The starting design is a 65-residue minibinder, a helix followed by three strands, set against an octanoyltransferase from a Planctomycetota bacterium. Every structure and binding outcome here is computed rather than measured.

Target: MAELIYSDRGVESYDATLALQQRLVARVLDNPAQAYLLTVEHPPVITLGRAANRLNVLAGEAELAKNGVELHSTTRGGDVTYHGPGQLVAYPILRIDRSGLGVKEYLRRLEEVIIRVLSEFGITGGRIAGLTGVWVDHRKVAAMGVAVRRWVAWHGTALNVCPDMSHFDLIVPCGISDKKVVSMCDLLHRDVTVAEVKPKLVKWMAQLLEFDSVRQVDDERL

Starting binder: MSEETQELLDSIKADFIDMAKEAGLDPDNINFSLKEITDDSGSPAYDIRAWSDDSKEDIWSVNFS

In silico complex, binder last:
């Protein structure tokens, strides 16, 4: 029986959750049968992945501070992105080769999780060939970036439920709404909460990553 | 590089080539770079990137070890 150990972090800093991910990677390396899922919202932060072009951060330090947005470099794949309240972030930490997956198929599974979640809200999400993420009419509603240590994946996906979309202007090269990002609230023309989306994301994570059960834990440390 | 890390690298390269084919790009025009890095915990790792001359964005990258 394959079990997914789930921790709902609520609102937690990027650094605290990153430290937790690193501890869980070590646990999965030591016991490959273990698998974890974290759901979290971060206080406003811009993260620079390994592929990041620093010029894609348009705001200076004063503007970032005025908006309460931190800047953080990270080891995930990808360019620059934003996290903040209203964005549901999910970090699965598991051996991807347990199901015979490489990085590509793992990312496709994460995309499918989001597509299935969106479908429950009447939103038809899709893919763009050659790109990662989930898209609606050429606008990205969910971003994905991962790192892999000896087949253990970490980092994951971020779904724009109802974040402050103006914060994406801090990182868009042209600043005039390149119209490359969207939220569920924008698509539905109504408020949608992370709380109502979260259970659906956890369900589809377990199903599409091939777990038989989910055990939610309340231990802050895990 | 350990044998397990080499297997992961080979898998990632094959995956990046498949992604390029899905995007309609010529797999023979895909470039790779591999850089040794230190991850956030201070451990050795690698950054692999793949791109095509026919694309305006970095196509793919991943950190692995």
């Amino acid at each position: 029986m394959a079990e997914l150990i789930y921790s709902d972090r609520g609102v937690e800093s990027y650094d605290a959750t990153l430290a937790l991910q690193q501890r869980l990677v070590a646990r999965v390396l030591d016991n490959p049968a273990q698998a974890y899922l974290l759901t979290v919202e971060h206080p406003p932060v811009i993260t620079l992945g390994r592929a990041a072009n620093r010029l894609n951060v348009l705001a200076g330090e004063a503007e970032l501070a005025k908006n309460g947005v931190e800047l953080h470099s990270t080891t995930r794949g990808g360019d620059v992105t934003y996290h903040g309240p209203g964005q549901l972030v999910a970090y699965p930490i598991l051996r991807i080769d347990r199901s015979g997956l490489g990085v590509k198929e793992y990312l496709r599974r994460l995309e499918e999780v989001i597509i299935r979640v969106l479908s429950e809200f009447g939103i038809t999400g899709g893919r763009i060939a050659g790109l990662t993420g989930v898209w609606v009419d050429h606008r990205k509603v969910a971003a994905m970036g991962v790192a892999v240590r000896r087949w253990v994946a970490w980092h994951g996906t971020a779904l724009n439920v109802c974040p402050d979309m103006s914060h994406f202007d801090l990182i868009v090269p042209c600043g005039i709404s390149d119209k490359k990002v969207v939220s569920m609230c924008d698509l539905l023309h109504r408020d949608v909460t992370v709380a109502e989306v979260k259970p659906k994301l956890v369900k589809w994570m377990a199903q599409l990553l091939e777990f038989d059960s989910v055990r939610q834990v309340d231990d802050e440390r895990l | 590089m350990s044998e397990e890390t080499q297997e992961l690298l080979d898998s990632i390269k094959a995956d990046f080539i498949d992604m390029a084919k899905e995007a309609g790009l010529d797999p023979d025009n895909i470039n790779f770079s591999l850089k040794e890095i230190t991850d956030d915990s201070g451990s050795p790792a690698y950054d692999i990137r793949a791109w095509s001359d026919d694309s305006k964005e970095d196509i793919w990258s991943v950190n692995f070890s």

The binder's third strand pairs with the target's backbone at Val148 and Arg150. Along its helix, Leu8 and Ile12 meet the target's Val148, Trp151 and Val103, while Glu22 forms salt bridges with the target's Lys104 and Arg108. The binder's loop residue Asp40 rests against target Leu18 and Thr75. Each trial alters the parent, the best design so far.

## Trial 1: S43E and N63P

With S43E and N63P, the complex is predicted to be more stable, and this variant becomes the parent. In the third strand, Pro63 gives up Asn63's hydrogen bond to the target's Thr75 but keeps the backbone pairing with Val148 and settles against Arg76, Gly77 and Ala147. Glu43, like the serine, only grazes target Arg149. The binder's Asp40 also gains hydrogen bonds to target Trp154 and His155. The ring's fit may explain the gain, though neither substitution is tested alone.

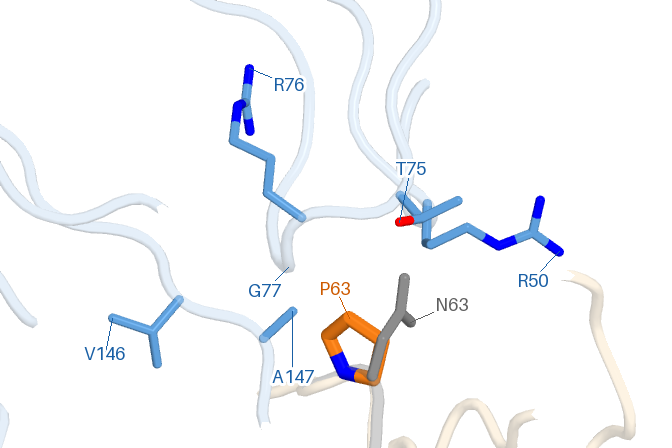
N63P amid the target's Thr75, Arg76, Gly77 and Ala147, with the old side chain gray, the new one orange and target residues blue. Dashes in these pictures mark polar contacts in a single prediction; a bond that most other predictions lack is treated as absent in the text.

## Trial 2: E4D and S65N

The E4D and S65N variant is predicted to bind less tightly than the parent. On the helix, Glu4 lies against the target's Arg150 and Trp151, whereas the shorter aspartate scarcely reaches Trp151. Asn65 keeps the strand pairing and adds a hydrogen bond to target Arg149, apparently too little to compensate.

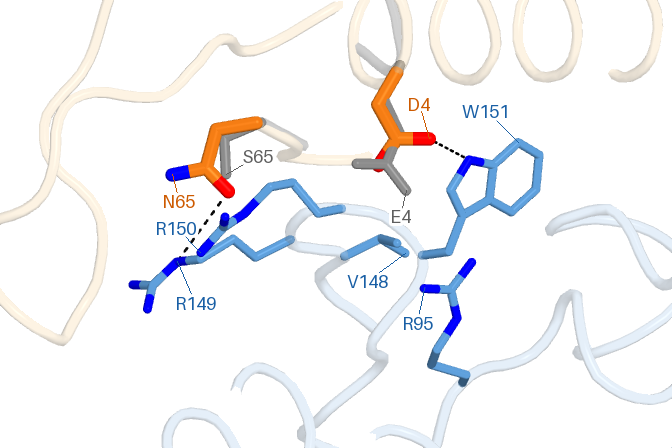
S65N and E4D beside the target's Arg149, Arg150 and Trp151.

## Trial 3: D40N and S41M

D40N with S41M weakens predicted binding. In the binder's loop, Asp40 hydrogen-bonds to the target's Thr74, Thr75, Trp154 and His155; asparagine keeps only a bond to Thr75's backbone. Met41 loses the serine's hydrogen bond to target Arg149. The network probably needs a carboxylate, whose oxygens both accept hydrogen bonds.

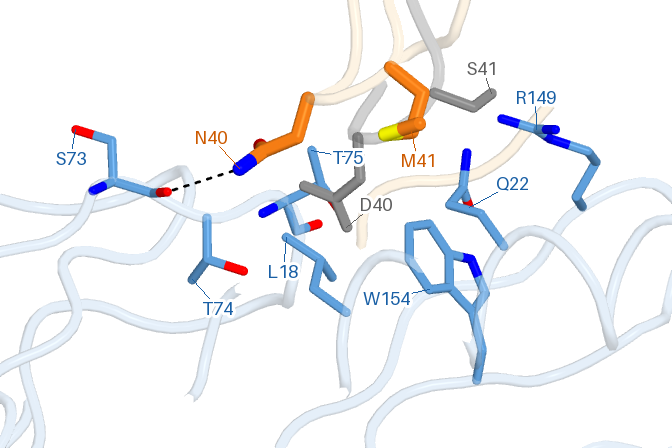
D40N and S41M near the target's Gln22, Thr75, Arg149 and Trp154.

## Trial 4: S61R and F64H

Given S61R and F64H, the complex is expected to be far less stable. In the parent's third strand, Ser61 skims the target's Gly77 and Gly78, and Phe64 leans on Val148. The variant cannot be placed reliably, so its contacts are unknown. Arginine may be too bulky here, or histidine too polar.

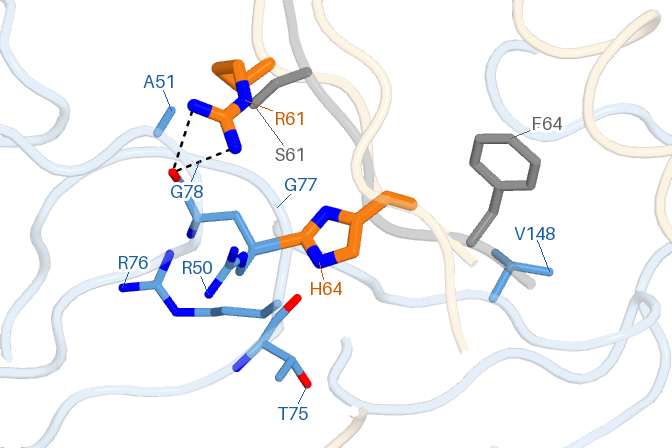
S61R and F64H with the target's Gly77, Gly78 and Val148.

## Trial 5: S41G and S61N

The S41G and S61N variant is predicted to bind more tightly, and it becomes the parent. Gly41 trades the serine's hydrogen bond to target Arg149 for one from its own backbone to Gln22, perhaps because glycine lets the loop turn more freely. Asn61 hydrogen-bonds to the backbone of target Gly78, which the parent's serine only brushes. Either could supply the gain.

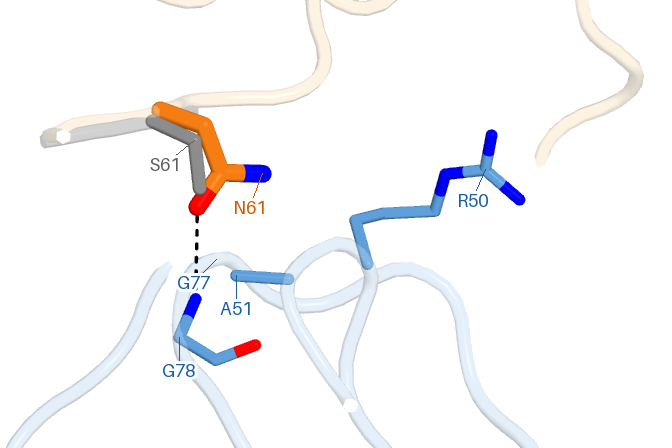
S61N beside the target's Gly77 and Gly78.

## Trial 6: K35E and W60F

K35E with W60F leaves predicted binding about unchanged, so the parent stays. In the first strand, Glu35 turns a like-charge encounter with the target's Arg50 into a salt bridge. In the third, Phe60 lacks the indole NH and loses tryptophan's hydrogen bond to the backbone of target Gly130. The effects may cancel, or both may be small.

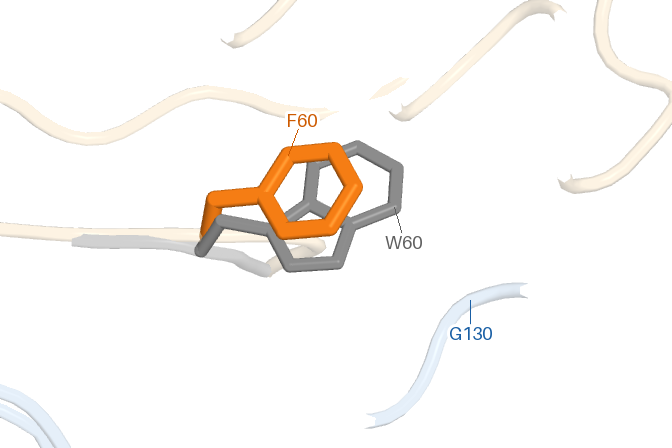
W60F next to the target's Gly130.

## Trial 7: G41T and N61P

If the binder takes G41T and N61P, the modelled complex is much less stable. Thr41 hydrogen-bonds to the target's Arg149 but forfeits glycine's backbone bond to Gln22. Pro61 touches target Ala51 and has no donor for Gly78. Both bonds gained in trial 5 disappear, a plausible reason for the drop.

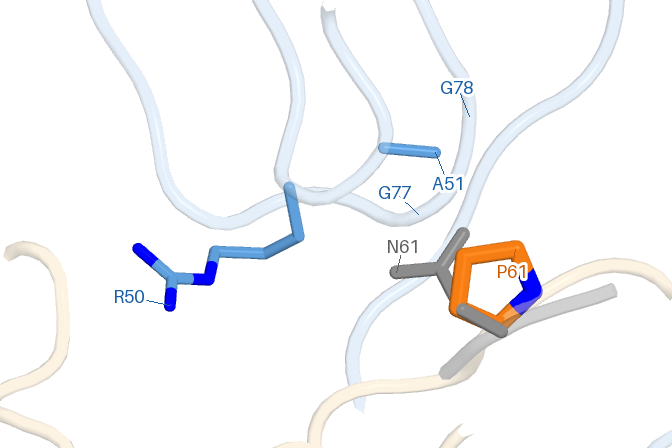
N61P near the target's Ala51 and Gly78.

## Trial 8: I37E and F64Y

The I37E and F64Y variant is expected to bind far less tightly. In the first strand, Glu37 replaces isoleucine's packing against target Arg50 with a salt bridge. Phe64 lies loosely by target Val148, whereas Tyr64 contacts Thr75, hydrogen-bonds to Arg50 and pairs with Arg149's backbone. That suggests a displaced strand, which may cost more than the new bonds return.

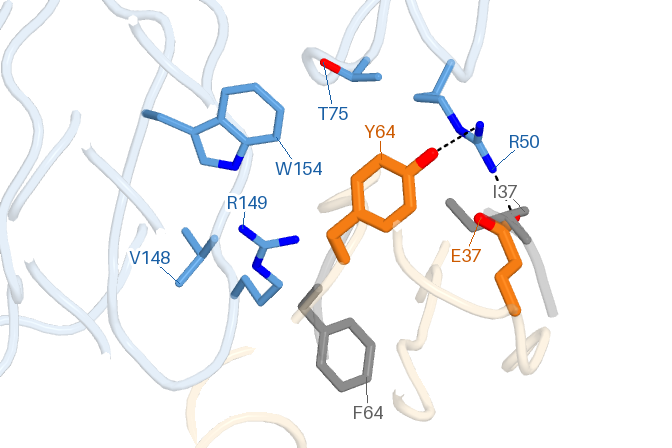
F64Y and I37E around the target's Arg50, Thr75 and Arg149.

## Trial 9: D18Y and E43R

D18Y with E43R greatly weakens predicted binding. Tyr18 on the helix still meets the target's Lys104, but without aspartate's complementary charge. In the second strand, Arg43 puts a positive charge where glutamate lay against target Arg149. The binder shifts, and its Glu22 and Asp39 lose their salt bridges to Lys104 and Arg149, consistent with a poorer charge match.

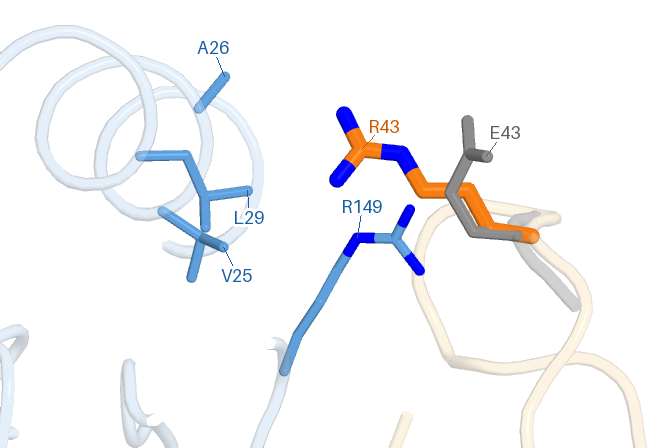
E43R beside the target's Arg149.

## Trial 10: L8N and R49M

With L8N and R49M, the predicted complex is far less stable. Leu8 spans the target's Val148 and Trp151, while the polar asparagine reaches only Trp151. The second strand's Arg49 is marginal to the target's Arg50 and Ala51, and methionine makes no lasting contact. Lost hydrophobic packing on the helix seems the likelier cause.

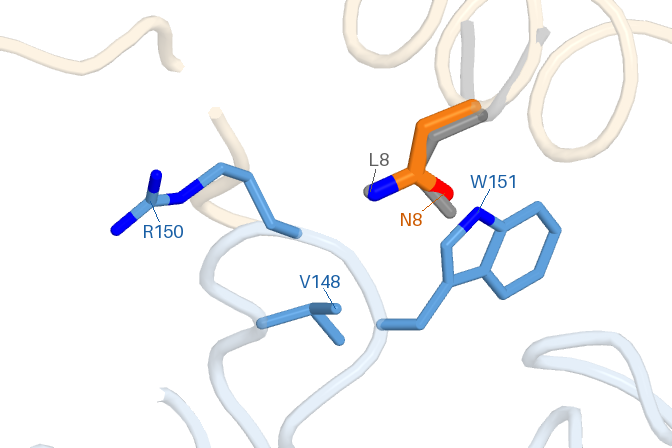
L8N against the target's Val148 and Trp151.

## Trial 11: D47N and N61I

The D47N and N61I variant is modelled as binding much less tightly. Neutral Asn47, in the second strand, loses the salt bridge to target Arg50. Ile61 touches target Ala51 but, like proline, cannot replace the hydrogen bond to Gly78. Both polar losses probably contribute.

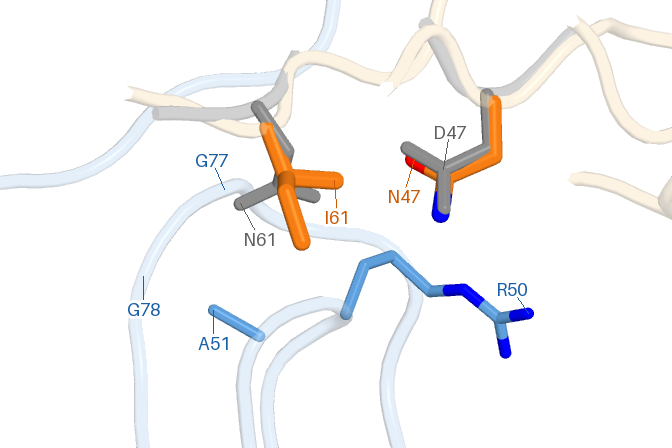
N61I and D47N near the target's Arg50, Ala51 and Gly78.

## Trial 12: G41T and P63A

G41T with P63A sharply weakens predicted binding. Thr41 again exchanges the bond to target Gln22 for one to Arg149. Ala63 preserves the backbone pairing with target Val148 but loses the ring's contacts with Arg50, Thr75, Arg76, Gly77 and Ala147, suggesting that it underfills this hollow. Its share of the loss is uncertain, since Thr41 also features in trial 7's drop.

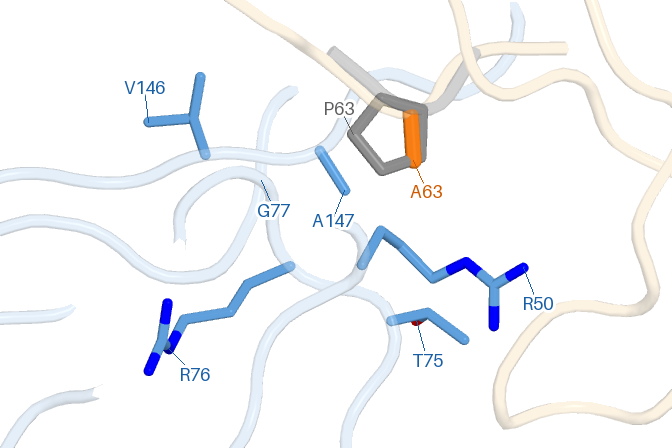
P63A among the target's Arg50, Thr75, Arg76, Gly77 and Ala147.

## Trial 13: D39E and V62Y

Carrying D39E and V62Y, the binder is expected to form a far less stable complex. In the first strand, the longer Glu39 loses aspartate's salt bridge to target Arg149 and its contact with Trp154, so reach seems to matter as well as charge. Tyr62 presses against target Val103 and Leu107, where valine only skirts Val103 and Val148, and may crowd the third strand.

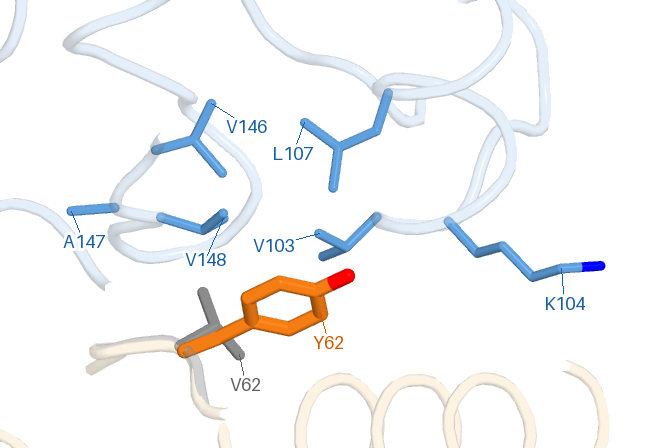
V62Y beside the target's Val103 and Leu107.

## Trial 14: D47E and V62F

The D47E and V62F variant is predicted to bind less tightly. Glu47 retains the salt bridge to target Arg50. Phe62 makes fuller contact than valine, with target Val103, Val146, Ala147 and Val148, but the binder's Ile12 loses Val103 and its Trp60 loses the bond to Gly130. The ring may be displacing its neighbours.

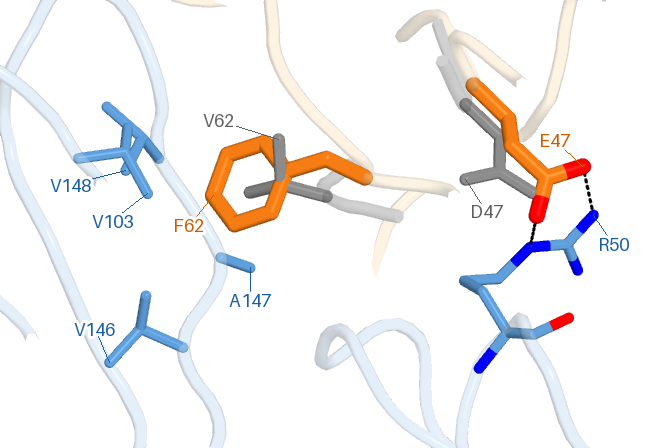
V62F and D47E with the target's Arg50, Val103, Val146 and Val148.

## Trial 15: D15E and G41S

D15E with G41S weakens predicted binding considerably. On the helix, Glu15 keeps aspartate's hydrogen bonds to the backbone of target Val103 and Lys104 and adds one to Glu105, yet the binder's Asp18 and Trp60 lose their holds on Lys104 and Gly130. Ser41 regains the bond to target Arg149 at the expense of that to Gln22. The contacts do not single out a cause.

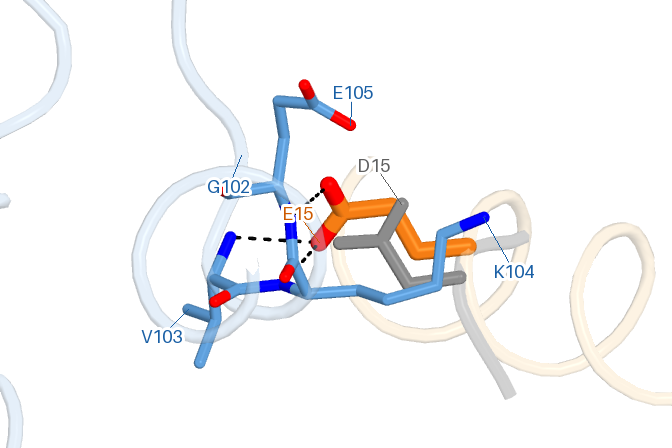
D15E by the target's Val103, Lys104 and Glu105.

## What the target wants

The best design comes from trial 5 and carries S41G, S43E, S61N and N63P. It is predicted to bind far better than the start, with a confidently modelled interface.

Final binder: MSEETQELLDSIKADFIDMAKEAGLDPDNINFSLKEITDDGGEPAYDIRAWSDDSKEDIWNVPFS

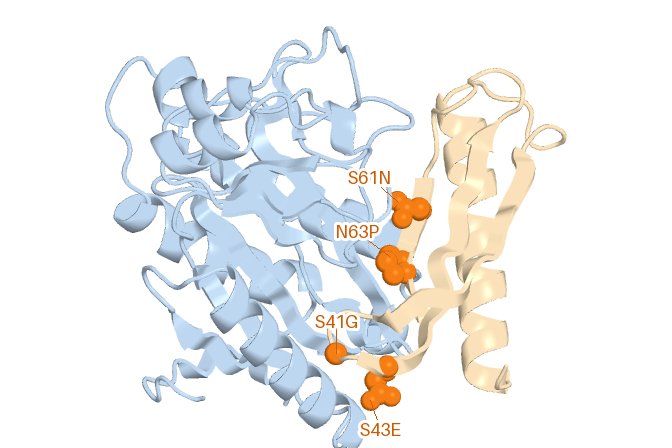
The final complex, with the target pale blue, the binder pale orange and side chains that differ from the start as orange spheres.

Because the substitutions come in pairs, preferences at single positions remain inferences. The predictions favor a third strand paired with the target's Val148 and Arg150, with Pro63 filling the adjacent hollow and Asn61 bonding to target Gly78. In the binder's loop, they favor Asp40 for its hydrogen-bond network and glycine at 41. On the helix, they favor hydrophobic Leu8 against the target's Val148 and Trp151, with Glu4's reach and Asp15's backbone bonds retained.

The target's basic surface appears to suit acidic partners: Glu22 for its Lys104 and Arg108, Asp39 and Glu43 for its Arg149, and Asp47 for its Arg50. The predictions discourage positive charge at binder position 43, aromatic rings at 62, polar rings at 64, and arginine or nonpolar residues at 61. An extra salt bridge or hydrogen bond does not reliably improve predicted binding, especially when existing contacts are lost along the way.